# Side-chain swaps in a nanobody against a Bacillales PH domain-containing protein

A loop lysine stood out on the target, a PH domain-containing protein from Bacillales, because all three CDRs of the starting nanobody met it. Nearby lay a largely hydrophobic strand surface with charged edges and the target's N-terminal segment.

Target sequence: MRVIAEQPYVKVERYIALTGKHYIEDDRTLYLCTDRILSKYHEFPLEIVWDVSYRRVGPRGGLLYLHTKKGVNVYTVKESPEQFIEAFRNVK

Starting nanobody: DVQLQASGGGSVQAGGSLRLSCVASQNISKFPLLGWYRQVPGSQRERVALIILGNDLLAGSVEGRFTISRDNAKNSIYLQMNNLKPEDSAVYYCRAESKRSYWGQGTQVTVSS

A model of the two together, with the target as the first chain:
Amino acid sequence: MRVIAEQPYVKVERYIALTGKHYIEDDRTLYLCTDRILSKYHEFPLEIVWDVSYRRVGPRGGLLYLHTKKGVNVYTVKESPEQFIEAFRNVK
Amino acid sequence: DVQLQASGGGSVQAGGSLRLSCVASQNISKFPLLGWYRQVPGSQRERVALIILGNDLLAGSVEGRFTISRDNAKNSIYLQMNNLKPEDSAVYYCRAESKRSYWGQGTQVTVSS
Repeated sequence: MRVIAEQPYVKVERYIALTGKHYIEDDRTLYLCTDRILSKYHEFPLEIVWDVSYRRVGPRGGLLYLHTKKGVNVYTVKESPEQFIEAFRNVK
Repeated sequence: DVQLQASGGGSVQAGGSLRLSCVASQNISKFPLLGWYRQVPGSQRERVALIILGNDLLAGSVEGRFTISRDNAKNSIYLQMNNLKPEDSAVYYCRAESKRSYWGQGTQVTVSS
């Protein structure tokens, strides 16, 4: 299948060490394809994705929302997902 | 640690074919992301083809000409490149990723017009 657009996102993971709580940012990517959205861990057929929206949080990034039949999936983004959202609307 | 060894590059005339191979030192079935990238001097490494959760993803520029595959028994990832064009000339790098990425050393593909 062809990749139409991609959106970097981060997964913040918490771990506990002797020095207390710590956080690691794991860099990941959402890929918009002709019939689905994919990441390393998730697969969403476009037929179940009703909308993609975002809320800006801070100066450059925010929260990307995948509104699906099974619920809303939230992704932390560090750059505006405006181009990804526009690409999604053009494929839908 | 996983080591990736890329091979199969070479020189070919436009319209020709090449098959790239990438052999992993460990079981590749555990990697949710496998793929091939390419880079020309002075440019950033670009995605060519990925296998993500068993889905084959191709860059638009190579769709219909390239095929990505894997053989878990041989711990190998392949890129079949057909109808090659001069703009396909690059160093091709294989990638395997779970929590971290592992990269092959690259193999040069040169397509002359």

Numbering ran sequentially along each chain, not by an antibody scheme. Structures and binding effects alike were computed, not measured, and may be mistaken. Each candidate was built on and compared with the reference, the best design up to that point.

1. The candidate p.Leu50Ile + p.Ser98Asp scored about level with the starting design, which remained the reference. In CDR2, isoleucine lay against target Tyr31 as leucine had. In CDR3, residue 98 hydrogen-bonded to target Lys40 through its backbone, which probably made the side chain unimportant.

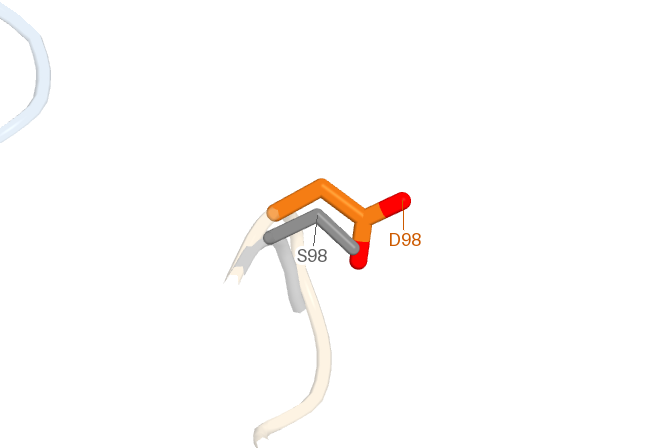
The p.Ser98Asp swap, with no target residue near enough to draw; close-ups show old side chains gray, new ones orange and target residues blue. Throughout, dashed lines are the polar contacts of just the one model drawn; some don't hold up in repeat predictions, and the text doesn't count them.

2. Together, p.Pro32Phe + p.Leu50Gly were predicted to impair binding severely. CDR1 Pro32 had rested against target Lys40, and Leu50 against target Tyr31, but the candidate could not be placed reliably. Losing either proline's rigidity or leucine's hydrophobic surface may have been responsible.

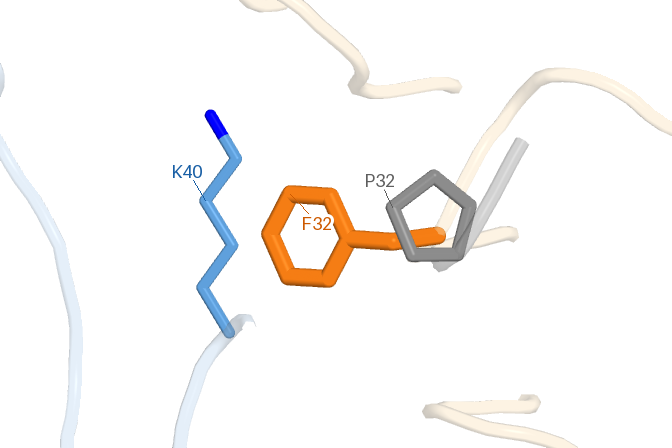
The p.Pro32Phe swap beside target Lys40.

3. With p.Asn55Tyr + p.Asp56Asn + p.Leu58Trp, all in CDR2, the candidate came out ahead in the prediction and became the reference. Tyr55 kept the hydrogen bonds to target Arg36 and Glu43 and added packing against both. Residues 56 and 58 retained their backbone pairing with the target's N-terminus, while Trp58 newly leaned on target Met1 and Arg2. The rings plausibly buried more surface, although no swap was tested alone.

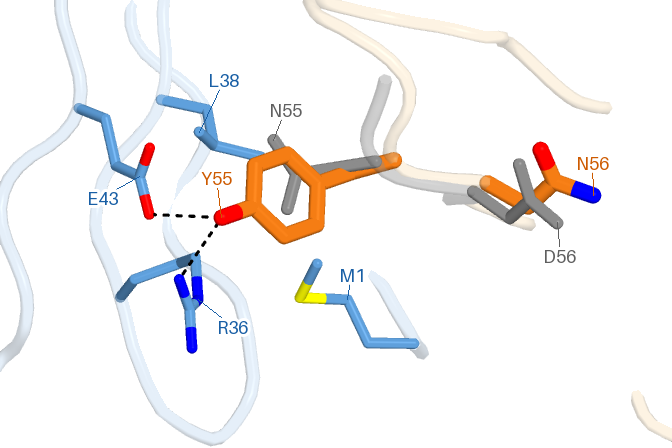
The p.Asn55Tyr + p.Asp56Asn swaps with target Met1, Arg36, Leu38 and Glu43.

4. The calculation was essentially indifferent to p.Trp58Tyr + p.Ser98Gly, and the reference stayed. Tyr58 gave up the packing against target Met1 and Arg2, but both positions kept their backbone hydrogen bonds, suggesting that tryptophan's extra contacts were dispensable.

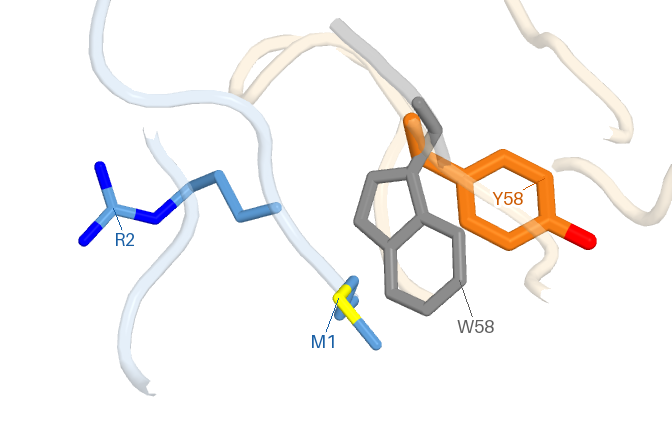
The p.Trp58Tyr swap near target Met1 and Arg2.

5. The CDR2 combination p.Leu50Ile + p.Ile52Trp + p.Tyr55Asp scored far below the reference and gave no dependable complex. Ile50 had been tolerated earlier, so suspicion fell on the others. Tryptophan may have crowded target Tyr31, where Ile52 had sat, and aspartate would have replaced a ring with a negative charge near target Glu43.

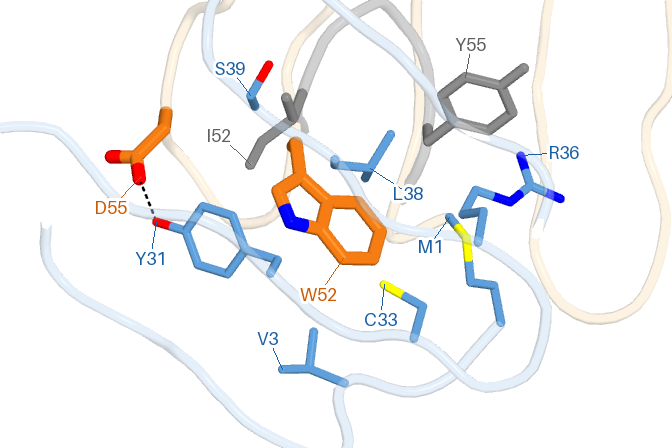
The p.Ile52Trp + p.Tyr55Asp swaps amid target residues including Met1, Tyr31, Arg36 and Leu38.

6. Carrying p.Leu33Arg + p.Leu53Arg + p.Leu57Phe, the nanobody was expected to be a much weaker binder, and its placement was uncertain. CDR1 Leu33 had grazed target Lys40; in CDR2, Leu53 had lined target Lys40, Tyr41 and His42, and Leu57 had filled the hydrophobic patch around target Val3 and Tyr31. Charge repulsion near the lysine or an oversized ring could have explained the loss.

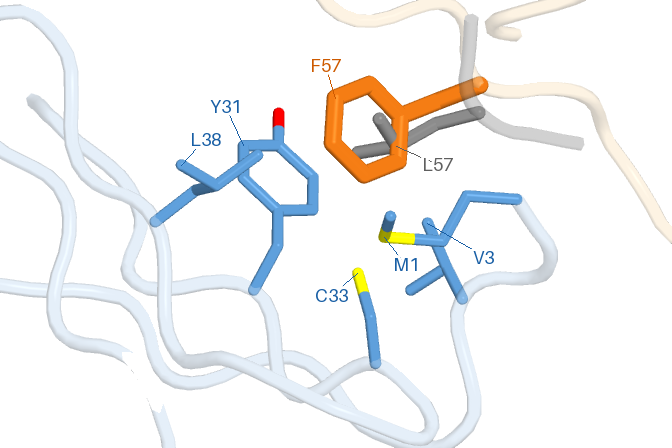
The p.Leu57Phe swap among target Met1, Val3, Tyr31, Cys33 and Leu38.

7. The pair p.Ile52Val + p.Glu97Asp was predicted to improve binding and was carried forward. Val52 only brushed target Tyr31, while CDR3 Asp97 kept the salt bridge to target Lys40 without glutamate's packing. Binder Ser98 gained a backbone hydrogen bond to target Tyr41, so the shorter side chains perhaps let the loops settle differently.

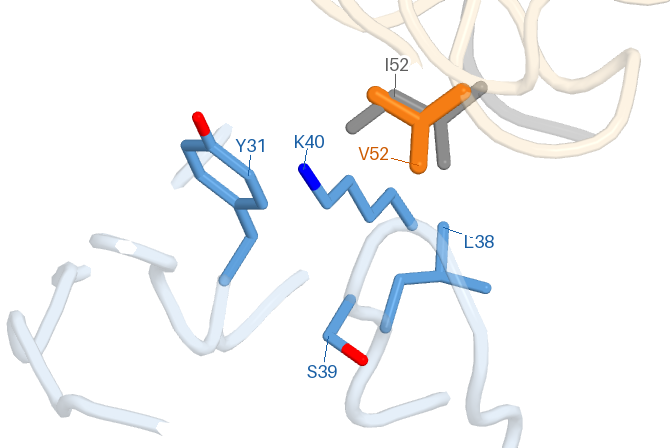
The p.Ile52Val swap with target Tyr31, Leu38, Ser39 and Lys40.

8. In CDR1, p.Pro32Val + p.Leu33Ala were strongly disfavored by the calculation. Val32 reached target Tyr41 as well as Lys40, but Ala33 lost leucine's light contacts, and framework Glu63 stopped packing against target Arg2. These modest changes did not readily explain so large a drop.

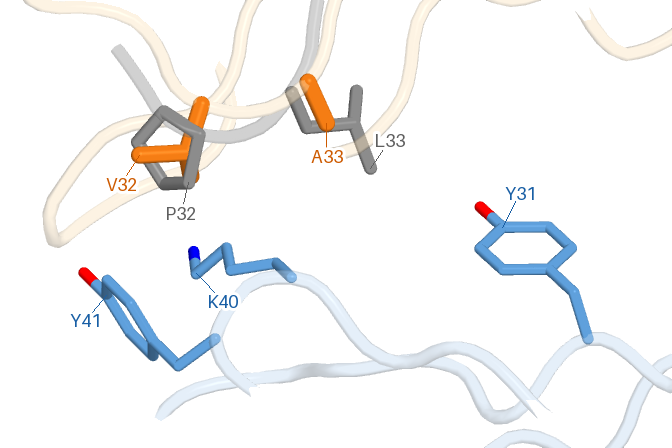
The p.Pro32Val + p.Leu33Ala swaps near target Tyr31, Lys40 and Tyr41.

9. The candidate p.Leu33Ile + p.Leu57Ile scored above the reference and replaced it. Ile33 made firmer contact with target Lys40, and Ile57 kept the hydrophobic patch except for target Leu38, which binder Val52 took up. Target Tyr41 gained contact with binder Pro32 but lost its hydrogen bond to Ser98. Branching nearer the backbone seemingly improved the fit at one or both positions.

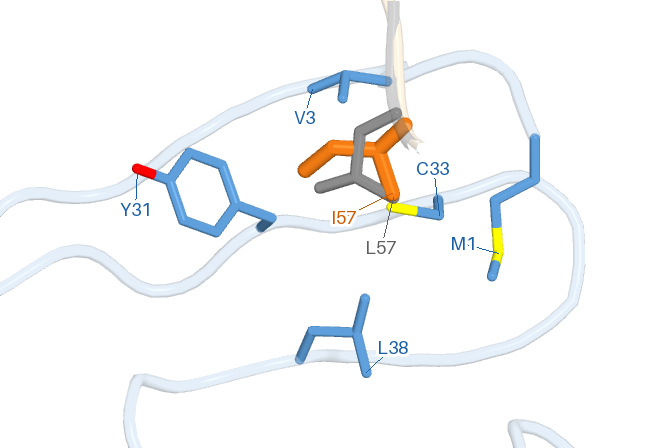
The p.Leu57Ile swap among target Met1, Val3, Tyr31, Cys33 and Leu38.

10. With p.Pro32Trp + p.Leu53Val, the design came out far behind in the prediction and had no trustworthy binding geometry. Both original residues had touched target Lys40 and Tyr41. Extra bulk at 32 or shorter reach at 53 may have spoiled the fit around that loop.

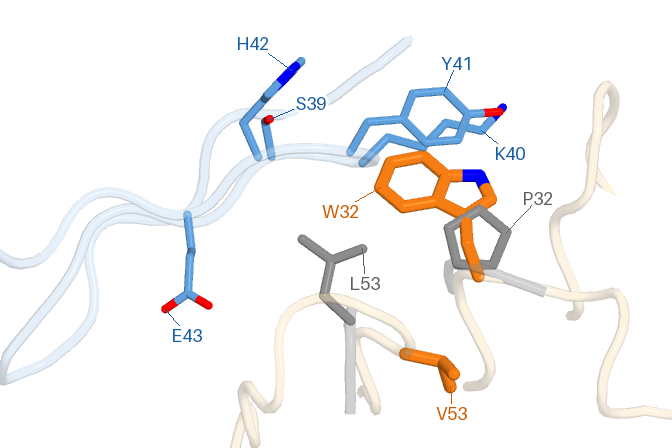
The p.Pro32Trp + p.Leu53Val swaps, overlaid on the earlier design's pose, along target Ser39 to Glu43.

11. The swaps p.Val52Trp + p.Leu53Thr + p.Asn56Leu were predicted to impair binding greatly. No reliable complex remained to show whether the contacts with target Leu38, the Lys40 loop or Met1 survived. Tryptophan at 52 again accompanied a large loss, consistent with crowding, though never in isolation.

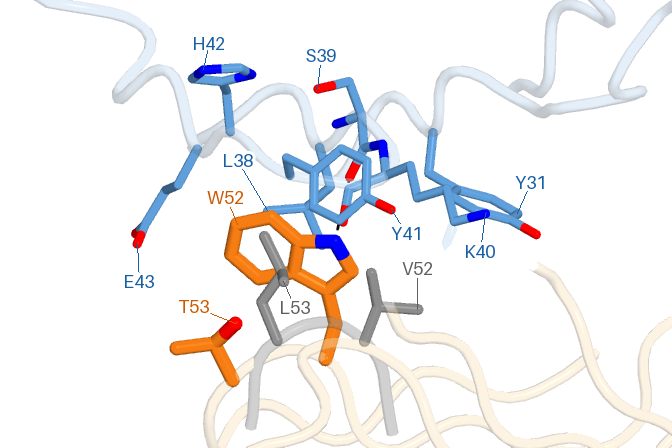
The p.Val52Trp + p.Leu53Thr swaps with target Tyr31 and Leu38 to Glu43.

12. Combining p.Leu53His + p.Asp97Trp gave what was expected to be a far weaker binder. His53 touched target Glu43 instead of Lys40, and Trp97 traded the salt bridge for contact with target Arg28. Both positions thus abandoned the lysine, a likely cause.

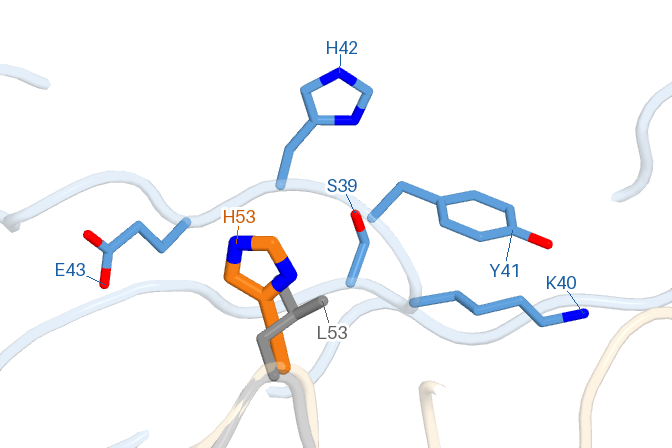
The p.Leu53His swap along target Ser39 to Glu43.

13. The pair p.Ile57Ser + p.Asp97Glu scored far below the reference, with no convincing placement. Glutamate at 97 had supported a complex in earlier designs, which pointed to serine, probably too small and polar to cover target Met1, Val3, Tyr31 and Cys33.

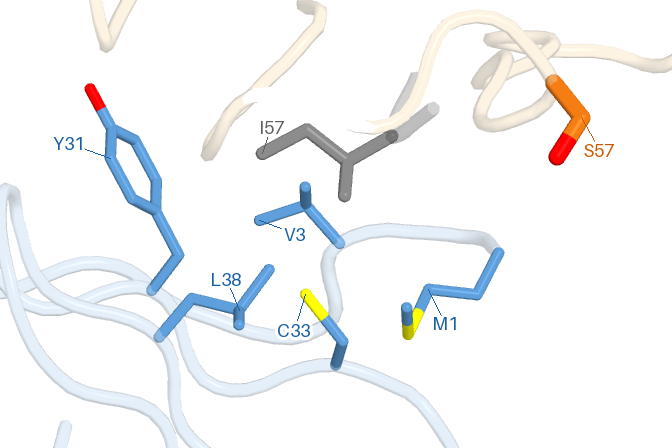
The p.Ile57Ser swap, overlaid on the earlier design's pose, with target Met1, Val3, Tyr31, Cys33 and Leu38.

14. In CDR2, p.Leu50Glu + p.Leu53Phe were heavily disfavored by the calculation. Glu50 exchanged packing against target Tyr31 for a hydrogen bond, and Phe53 left target Lys40 for Glu43. Binder Val52 and Ile57 also lost target Leu38 and Cys33, respectively. Burying a charge or loosening the hold on the lysine could each have been costly.

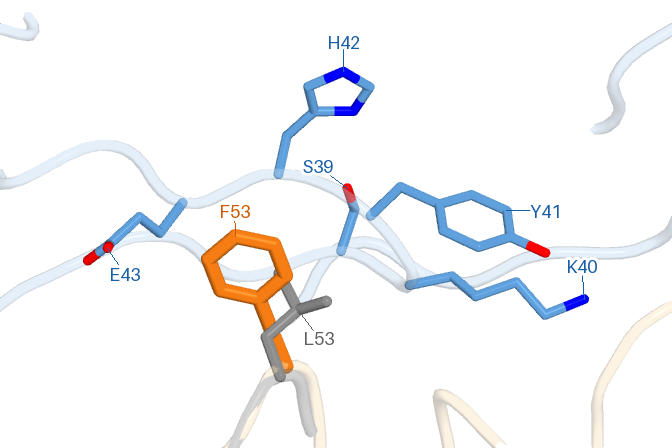
The p.Leu53Phe swap along target Ser39 to Glu43.

15. With p.Val52Ile + p.Ser98Gly, the candidate came out about even in the prediction, and neither swap was kept. Ile52 added target Tyr31 and Ser39 to the Leu38 contact without evident benefit. Gly98 again preserved the backbone hydrogen bond to target Lys40.

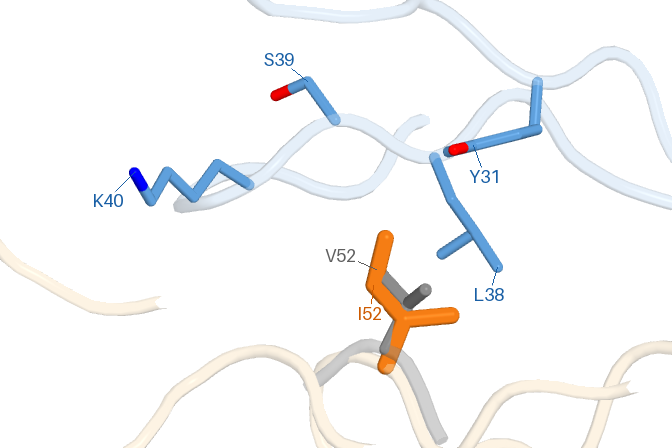
The p.Val52Ile swap with target Tyr31, Leu38, Ser39 and Lys40.

16. The combination p.Val52Met + p.Trp58Tyr scored alongside the reference, which was retained. Met52 spanned target Tyr31 and Leu38, while Tyr58 kept only the backbone pairing. Binder Leu53 shifted from target Lys40 to Glu43, so that shift alone was unlikely to explain candidates 12 and 14.

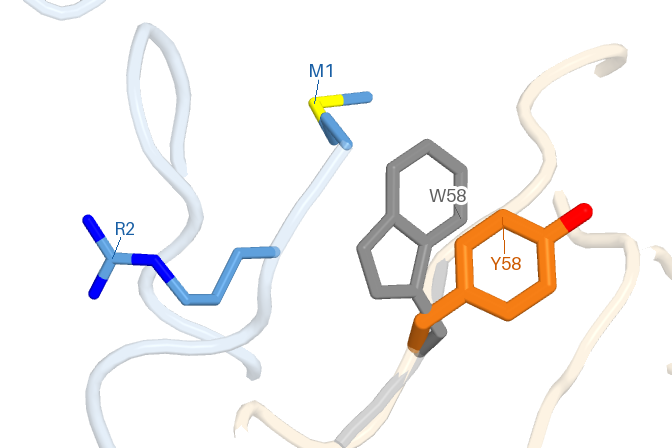
The p.Trp58Tyr swap beside target Met1 and Arg2.

17. Together, p.Pro32Leu + p.Asn56Ile were predicted to impair binding. Leu32 still met target Lys40 and Tyr41, and Ile56 still paired with the backbone of target Met1. Only binder Glu63's packing against target Arg2 disappeared, leaving the decline largely unexplained.

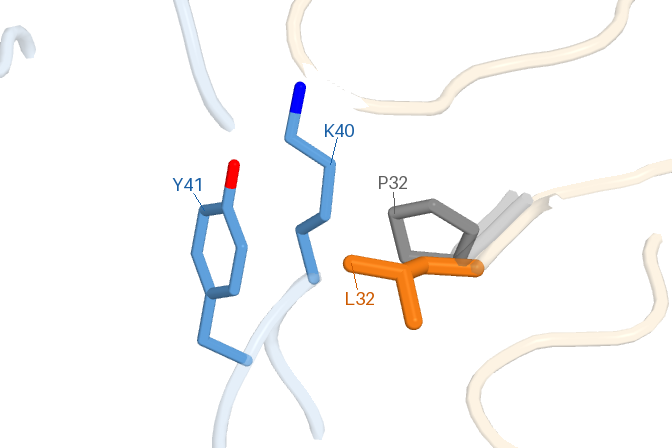
The p.Pro32Leu swap beside target Lys40 and Tyr41.

18. The candidate p.Pro32Phe + p.Ile57Val + p.Asp97Glu came out behind in the prediction. Phe32 kept proline's partners and Glu97 kept the salt bridge, but Val57 no longer reached target Tyr31, which binder Val52 now touched. Thinner coverage of the patch was one possible cause.

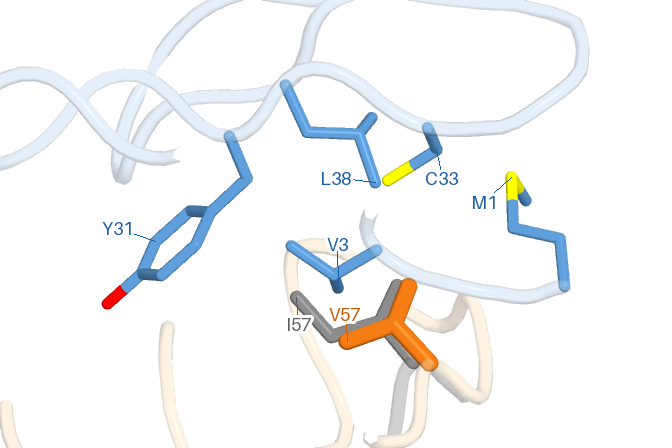
The p.Ile57Val swap among target Met1, Val3, Tyr31, Cys33 and Leu38.

Candidate 9 was the best overall, scoring far above the start with a confidently predicted interface. It carried p.Leu33Ile + p.Ile52Val + p.Asn55Tyr + p.Asp56Asn + p.Leu57Ile + p.Leu58Trp + p.Glu97Asp.

Final nanobody: DVQLQASGGGSVQAGGSLRLSCVASQNISKFPILGWYRQVPGSQRERVALIVLGYNIWAGSVEGRFTISRDNAKNSIYLQMNNLKPEDSAVYYCRADSKRSYWGQGTQVTVSS

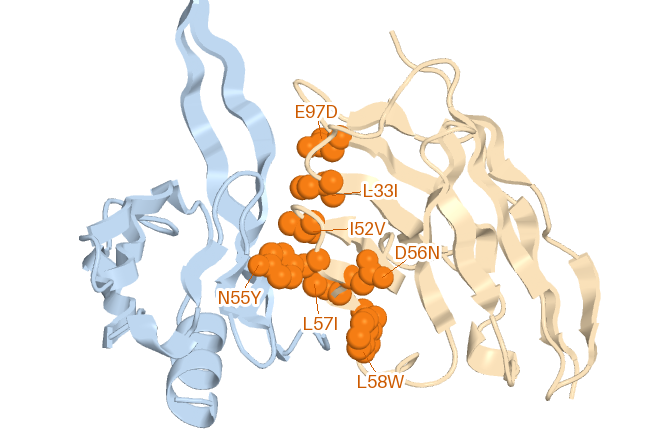
The final complex, with the target pale blue, the binder pale orange and side chains that differ from the start as orange spheres.

The predictions favored an interface carried mainly by CDR2: backbone pairing from residues 56 and 58 to the target's N-terminus, isoleucine at 57 on the hydrophobic patch, and tyrosine at 55 against target Arg36 and Glu43. Around target Lys40, they favored binder Pro32, Ile33, Leu53 and a short acid at 97. Framework Arg47 and Glu63 supplied salt bridges to target Glu6 and Arg2. There was latitude for leucine or isoleucine at 50, valine, isoleucine or methionine at 52, tryptophan or tyrosine at 58, and small residues at 98.

Because swaps came in groups, individual blame remained an inference. The calculation disfavored every candidate that replaced binder Pro32 or Leu53, as well as those with tryptophan at 52 or 97, glycine or glutamate at 50, aspartate at 55, or a smaller or aromatic side chain at 57.